The target is a KTSC domain-containing protein.

Target sequence: MSADFNRTLCARTIGTKTDMQPYRNLSGKSGVAAFEIGDDFVKVLFRDNPRVYVYSTPPIAIAKIEQMKGLALVGRGLATFISRNSDVRAGFS

Starting nanobody, numbered sequentially along the chain: QVQLVESGGGVVQAGGSLRLSCAASGSTSSIIHMAWYRQAPGNVRRLVAAISRSSGRTNYEDSVRGRFTISRDNAENTVSLQMNSLKPEDTAIYYCNVNSLNDGLGTLDESWGQGTQVTVSS

This is the structural model for those sequences.
């Protein structure tokens, strides 16, 4: 079986960072550097790690994704929300 | 906006060492992450090591932890990867990568080097 031909498709799952916008960081203490909002997701880039964390519905509840969008746009509370909601914290991809 | 030039790749025997270097130029003050990725033939490009501009915190792929060390040098515009105890499995093209946060344009920009080949012979 030539499995190597199918592996090249996995390179496309790495998200581009060019659609992300800076997080305002109104507290001055957040580890969130940037974010992207889509219809059913929030992508988050942290200052300490170049991995883009994707929080989406599913599996995360719609209400929690909507709250993350609001916190991202305001620039305050996003990291705390992720930290305090284990289903959000564990549900990233 | 950021241009990257890698150097230091080559052919080395298993157990040997190489040091990769990546020089960044252009809009370097906005850099938040500097990193090395690698891609073996037939595989996806994967993170090897990264260093945060502001904290200096490092992140490593499990298979290189304890053998590879990422560091920034004097101007913080150069990132290096010291690769010790090299194995044939480390054979790949290594790419320098930078994320920059451009508050003026409201963008997160990503830049890649051309890649440098590392070949570890048994």
């Amino acid at each position: 079986m030539s499995a190597d031909f199918n592996r090249t498709l996995c390179a496309r799952t790495i998200g581009t960072k060019t659609d992300m916008q800076p997080y305002r960081n109104l507290s001055g203490k957040s580890g969130v550097a940037a974010f992207e909002i889509g219809d059913d997701f929030v992508k988050v880039l942290f200052r300490d790690n170049p991995r883009v964390y994707v929080y989406s519905t599913p599996p995360i509840a719609i209400a929690k994704i909507e709250q993350m969008k609001g916190l991202a746009l305001v620039g305050r509370g996003l990291a705390t929300f992720i930290s305090r909601n284990s289903d959000v914290r564990a549900g990233f991809s | 906006q950021v241009q990257l030039v890698e150097s230091g790749g080559g052919v080395v025997q298993a157990g040997g060492s190489l040091r990769l270097s990546c020089a960044a130029s252009g809009s370097t003050s906005s850099i938040i992450h500097m990193a090395w990725y690698r891609q073996a033939p037939g595989n996806v490009r994967r993170l090897v090591a990264a260093i945060s501009r502001s904290s200096g915190r490092t992140n490593y792929e499990d298979s290189v932890r304890g053998r590879f060390t990422i560091s920034r040098d004097n101007a913080e515009n150069t990132v290096s990867l010291q690769m010790n105890s090299l194995k044939p499995e480390d054979t790949a093209i290594y790419y320098c990568n930078v994320n920059s946060l451009n508050d003026g344009l409201g963008t997160l920009d990503e830049s890649w080097g051309q890649g440098t080949q590392v070949t570890v012979s048994s």

All structures and binding outcomes here come from computation, not from measurement.

## H33L and G106Y

What happens when the nanobody takes H33L in CDR1 and G106Y in CDR3? Predicted affinity is about the same, and the starting sequence remains the working design. L33 still lies against the target's L45, R47, N49 and P50, but cannot make histidine's hydrogen bonds to the backbone of F46 and R47. Y106, like the glycine, only grazes the target. The binder's L108 gains backbone bonding to target T18 while its E110 loses a salt bridge to K17, so gains and losses may cancel.

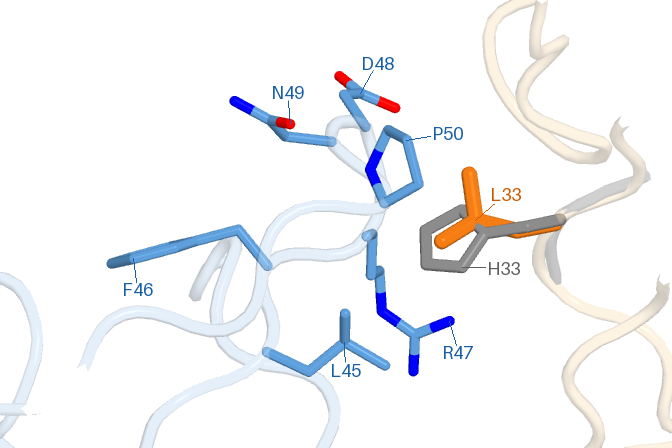
H33L near target L45 to P50, with the old binder laid onto the new pose, the old side chain in gray, the new in orange and target residues in blue. In every panel, a dashed line is a polar contact in that particular model; the text goes by what most predictions agree on, which may be fewer bonds.

## L101F

How does L101F in CDR3 fare? The modelled interaction gets much weaker, and the mutation is dropped. The binder's L101 rests against the target's P22 and A33, whereas with phenylalanine the calculation finds no reliable binding arrangement. A rigid ring may be too bulky for the space leucine fills.

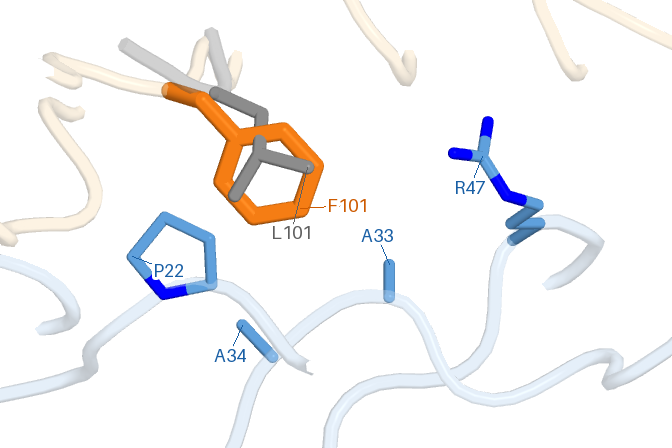
L101F near target P22, A33, A34 and R47, with the variant laid onto the earlier pose.

## N99Y

What does N99Y do in CDR3? This candidate outperforms in silico and becomes the working design. Asparagine lay against the target's K17, while tyrosine reaches L45, a plausible hydrophobic partner for its ring. The nanobody also resettles, with its H33 trading a hydrogen bond to the backbone of target R47 for one to N49, so the benefit may extend beyond the new contact.

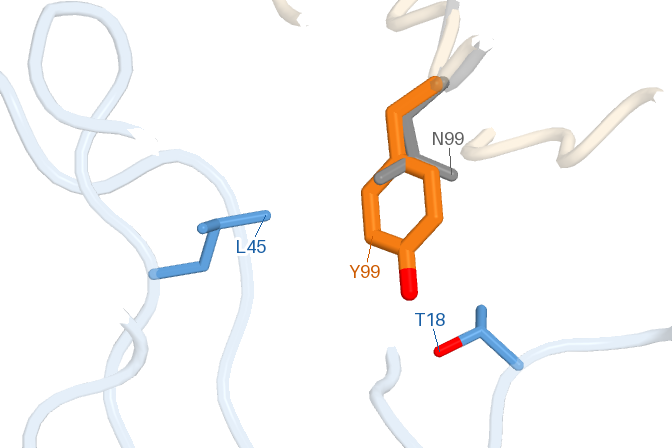
N99Y with target T18 and L45, the old binder laid onto the new pose.

## D103Y and G106N

What comes of pairing D103Y with G106N in CDR3? Predicted affinity is higher, and both mutations are carried forward. The binder's position 103 gives up a salt bridge with target R47 and instead sets a ring against P22, a common way to bury proline. N106 hydrogen-bonds to the target's Q21, where glycine had no side chain to offer. Either mutation, or both, could account for the gain.

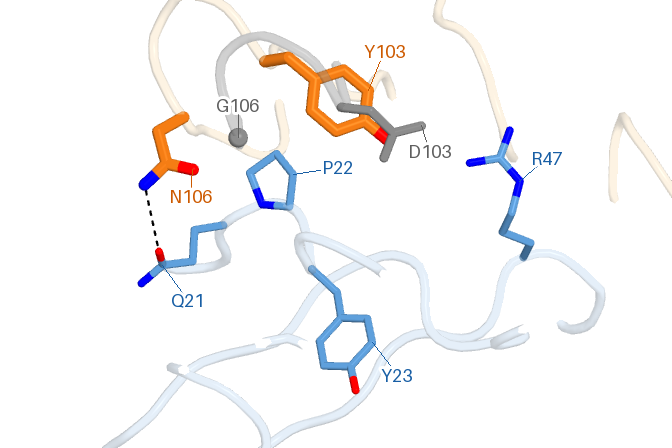
D103Y and G106N with target Q21, P22, Y23 and R47, the old binder laid onto the new pose.

## L105P and L108G

How does CDR3 respond to L105P with L108G? The pair is strongly disfavored by the calculation and is set aside. No dependable complex emerges. The binder's L105 had no lasting contact, but its L108 nestled against target M20, A34 and L45 and made backbone hydrogen bonds with T18 and M20. Glycine removes that hydrophobic anchor and proline restricts the loop, and either could be responsible.

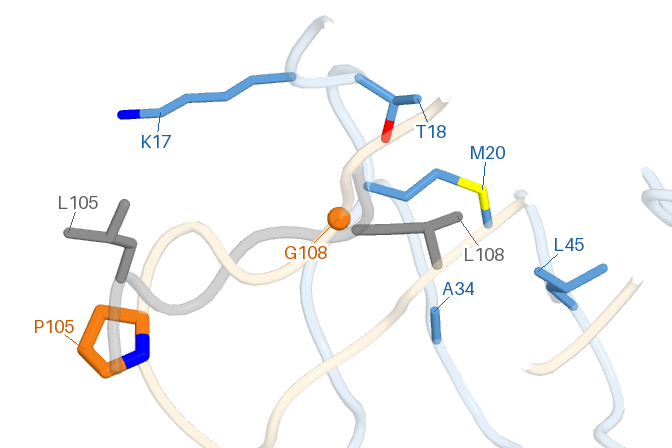
L108G and L105P with target K17, T18, M20, A34 and L45, the variant laid onto the earlier pose.

## Y103D and L105F

What if Y103D restores the original aspartate, alongside L105F? The modelled interaction gets weaker, so the working design stands. The binder's D103 loses the ring's contact with target P22 without recovering the salt bridge, and F105 finds no consistent partner. The nanobody moves, and its N106 lets go of target Q21. This fits a useful role for a ring at 103, though L105F may share the blame.

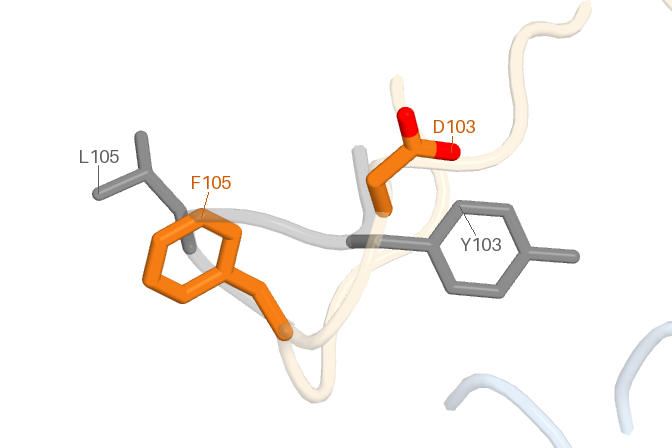
Y103D and L105F, with the old binder laid onto the new pose.

## H33F

What is the effect of H33F alone in CDR1? It underperforms in silico and is not kept. Phenylalanine covers the target's R47 to P50 but loses L45, along with histidine's hydrogen bonds to the backbone of F46 and N49. Leucine also lacked those bonds in an earlier pair that broke even, yet it kept L45, so shape may matter as much as polarity.

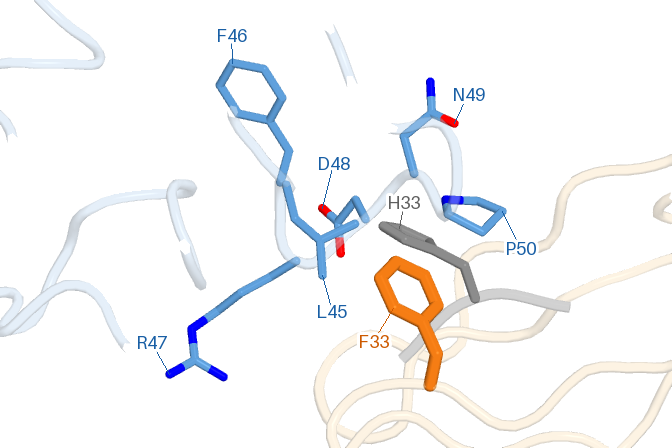
H33F beside target residues L45 to P50.

## L101A

Where does L101A leave the design? Predicted affinity is lower, and leucine stays. Alanine still touches the target's P22 but no longer reaches A33, and new contacts from the binder's I32 to target A33 and R47 apparently do not compensate. Taken with the phenylalanine result, this suggests a site suited to a medium-sized hydrophobic side chain.

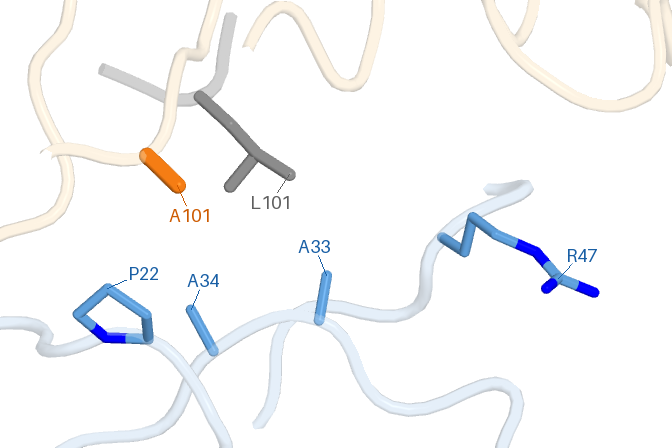
L101A near target P22, A33, A34 and R47.

## N102F

How does the calculation treat N102F in CDR3? The mutation is disfavored and left behind. Both the old and new side chains merely brush the target's P22, so direct contacts explain little. The binder's N106 does lose its hydrogen bond to target Q21, hinting that position 102 influences the shape of the loop.

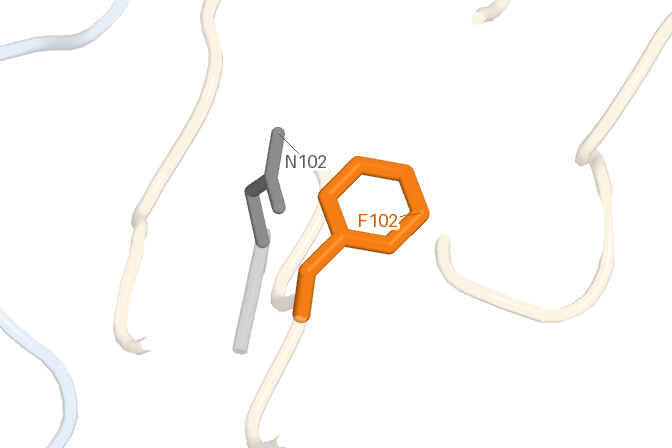
The N102F mutation in the binder.

## T107G

What follows from T107G in CDR3? The modelled interaction gets far weaker, and the working design is unchanged. Threonine leaned against the target's K17, whereas glycine only skims M20, Q21 and P22. Besides removing that contact, glycine may loosen the backbone right beside the binder's L108, which could explain so large an effect.

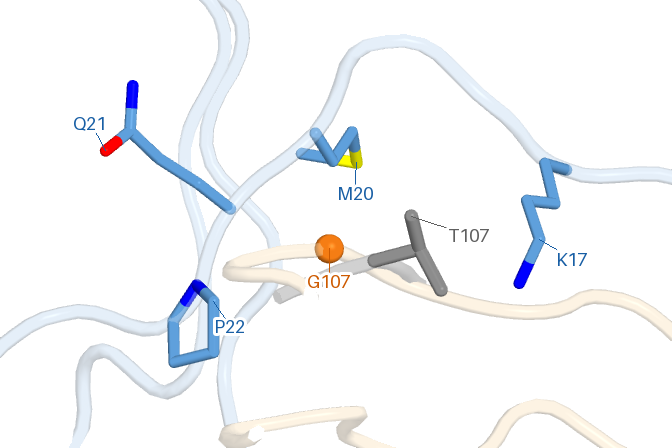
T107G with target K17, M20, Q21 and P22.

## S52L and L108K

What happens with S52L in CDR2 and L108K in CDR3? The candidate underperforms badly in silico and is discarded. The calculation cannot place it on the target with any certainty. Leucine lacks the hydroxyl with which the binder's S52 bonded to the backbone of target R47, and lysine brings a charge to the hydrophobic patch of target M20, A34 and L45. Each is a plausible cause.

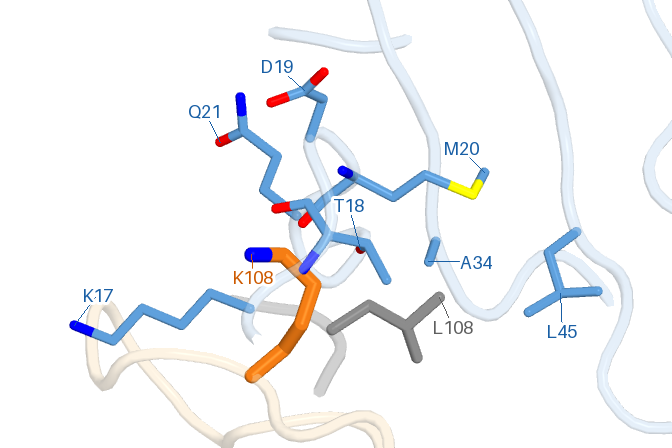
L108K near target K17 to Q21, A34 and L45, with the variant laid onto the earlier pose.

## A50V and N106Q

How do A50V in CDR2 and N106Q in CDR3 perform together? Predicted affinity is lower, and neither is retained. Valine touches the target's P50 as alanine did, while the longer glutamine loses the hydrogen bond to Q21. The binder's H33 also loses its bond to target N49, and its Y99 parts from L45. Crowding by valine or a mismatch in glutamine's reach could be at work.

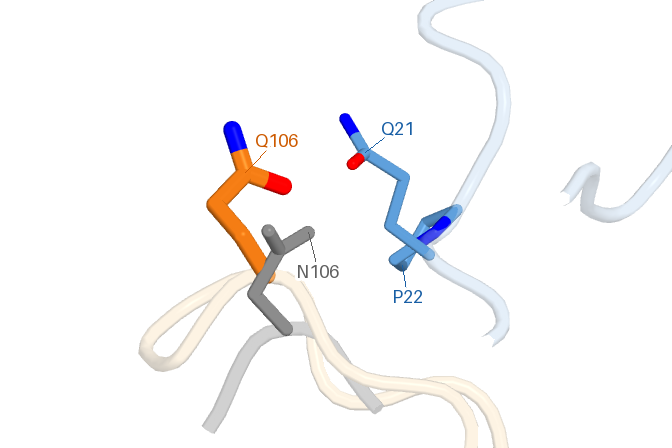
N106Q with target Q21 and P22.

## Y99K and T107S

What do Y99K and T107S bring to CDR3? The modelled interaction gets stronger, making this candidate the working design. K99 has only a glancing contact with the target's L45, so tyrosine's packing there appears dispensable. S107 keeps the contact with target K17 that glycine lost. The binder's L105 now also meets K17, and its E110 meets T18. A better-seated loop may explain the gain, though neither mutation can be credited separately.

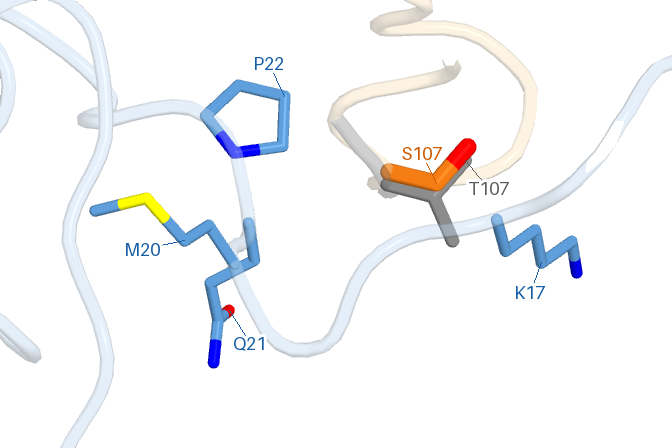
T107S with target K17, M20, Q21 and P22.

## Y103F

What difference does Y103F make? Predicted affinity is essentially unchanged, and the working design keeps tyrosine. Phenylalanine sits against the target's P22 just as tyrosine does, suggesting that the ring matters more than the hydroxyl. A contact between the binder's framework Q1 and target T13 disappears at no evident cost.

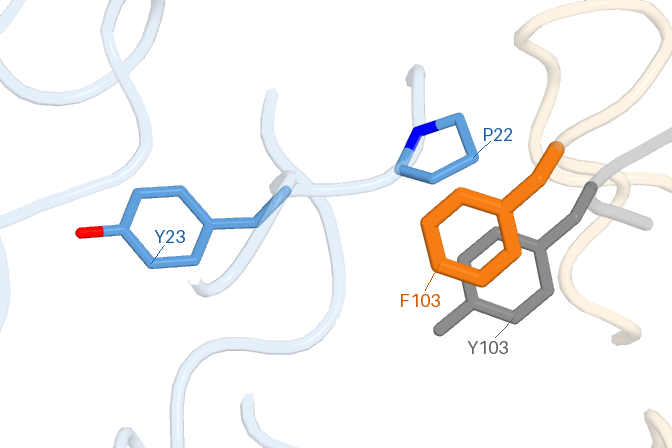
Y103F beside target P22 and Y23.

## I51P and N102L

What results from I51P in CDR2 with N102L in CDR3? The calculation heavily disfavors the pair, and it goes no further. Neither position had much contact with the target, but the nanobody repositions and its S52 loses both the bond to target R47 and the contact with D48. Proline may distort the strand leading into S52. N102L could also contribute, since phenylalanine there was disfavored on its own.

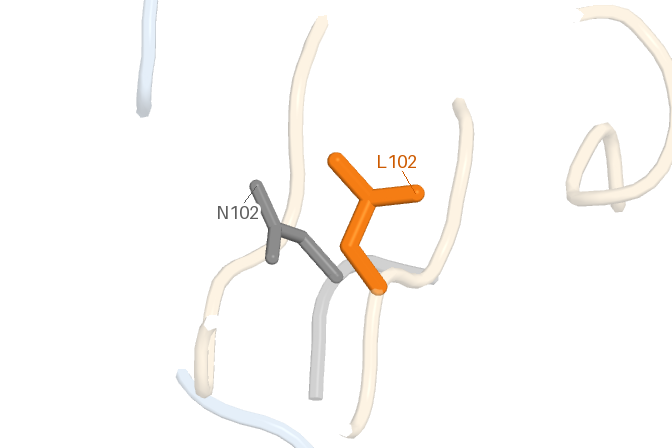
N102L, with the old binder laid onto the new pose.

## H33W and I51L

How does H33W in CDR1 fare with I51L in CDR2? Predicted affinity is much lower, so both are dropped. Tryptophan keeps histidine's packing partners and the hydrogen bond to target F46, but not the bond to N49. L51 stays clear of the target, and the binder's S52 and S55 lose interactions with target D48. The large ring may displace CDR2, although I51L could also alter that loop.

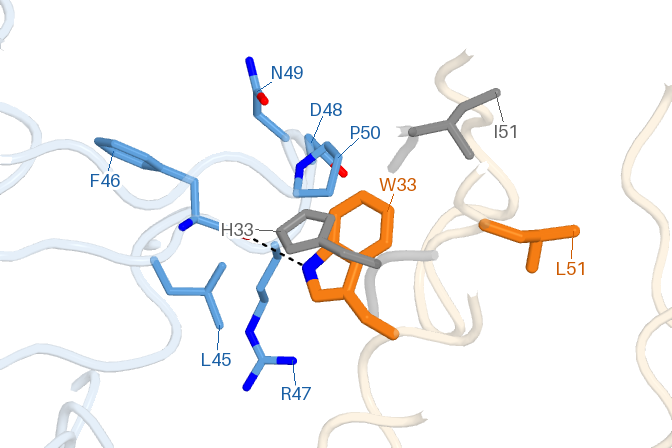
H33W and I51L with target residues L45 to P50.

## L108F and D109N

What is the effect of L108F with D109N in CDR3? This candidate underperforms by a wide margin in silico, leaving the working design as it is. F108 still touches the target's M20 and L45, but loses A34 and the backbone hydrogen bonds with T18 and M20. The ring may hold the loop too far out for backbone pairing. D109N also removes a negative charge near target K17, which may add to the loss.

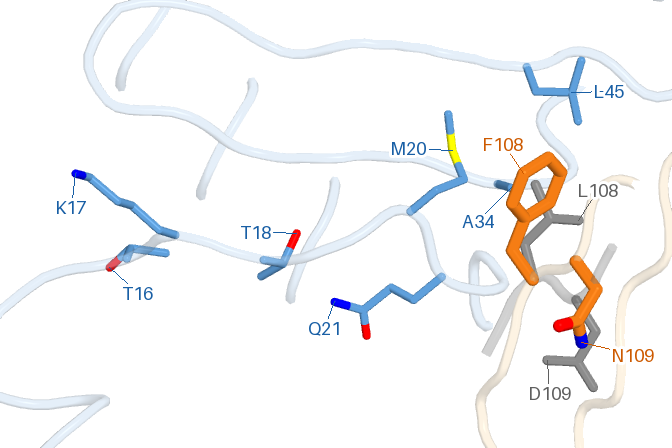
L108F and D109N with target T16, K17, T18, M20, Q21, A34 and L45.

## The resulting design

The overall best design carries N99K, D103Y, G106N and T107S, all in CDR3. Its predicted affinity is far higher than that of the starting nanobody, and its interface is modelled with confidence.

Its sequence: QVQLVESGGGVVQAGGSLRLSCAASGSTSSIIHMAWYRQAPGNVRRLVAAISRSSGRTNYEDSVRGRFTISRDNAENTVSLQMNSLKPEDTAIYYCNVKSLNYGLNSLDESWGQGTQVTVSS

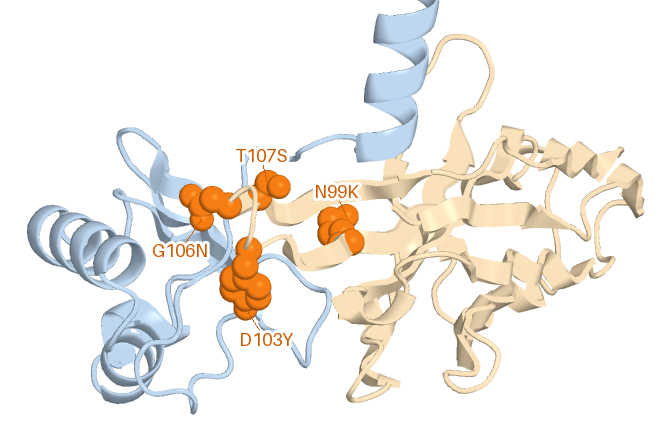
The whole final complex, with the target in pale blue, the binder in pale orange and side chains that differ from the start as orange spheres.

## What this target wants

The predictions favor a CDR3 that combines backbone pairing with closely fitted hydrophobic side chains. The binder's L108 sits against target M20, A34 and L45 while bonding to T18 and M20 through its backbone, and E110 extends the pairing to T16. Leucine also suits binder position 101, against target P22 and A33. An aromatic ring at 103 covers P22, asparagine at 106 reaches Q21, and serine or threonine at 107 meets K17. Lysine at 99 belongs to the best combination, though its role is unclear.

Along the target's L45 to P50, the calculations favor compact binder residues. H33, S52 and S55 hydrogen-bond to the target's backbone, while A50 touches its proline.

The clearest things to avoid, each disfavored as a single mutation, are glycine at binder position 107, alanine or phenylalanine at 101, and phenylalanine at 33 or 102. Replacing L108, putting tryptophan at 33 and introducing proline at 51 or 105 also look risky, though these were modelled only alongside other mutations.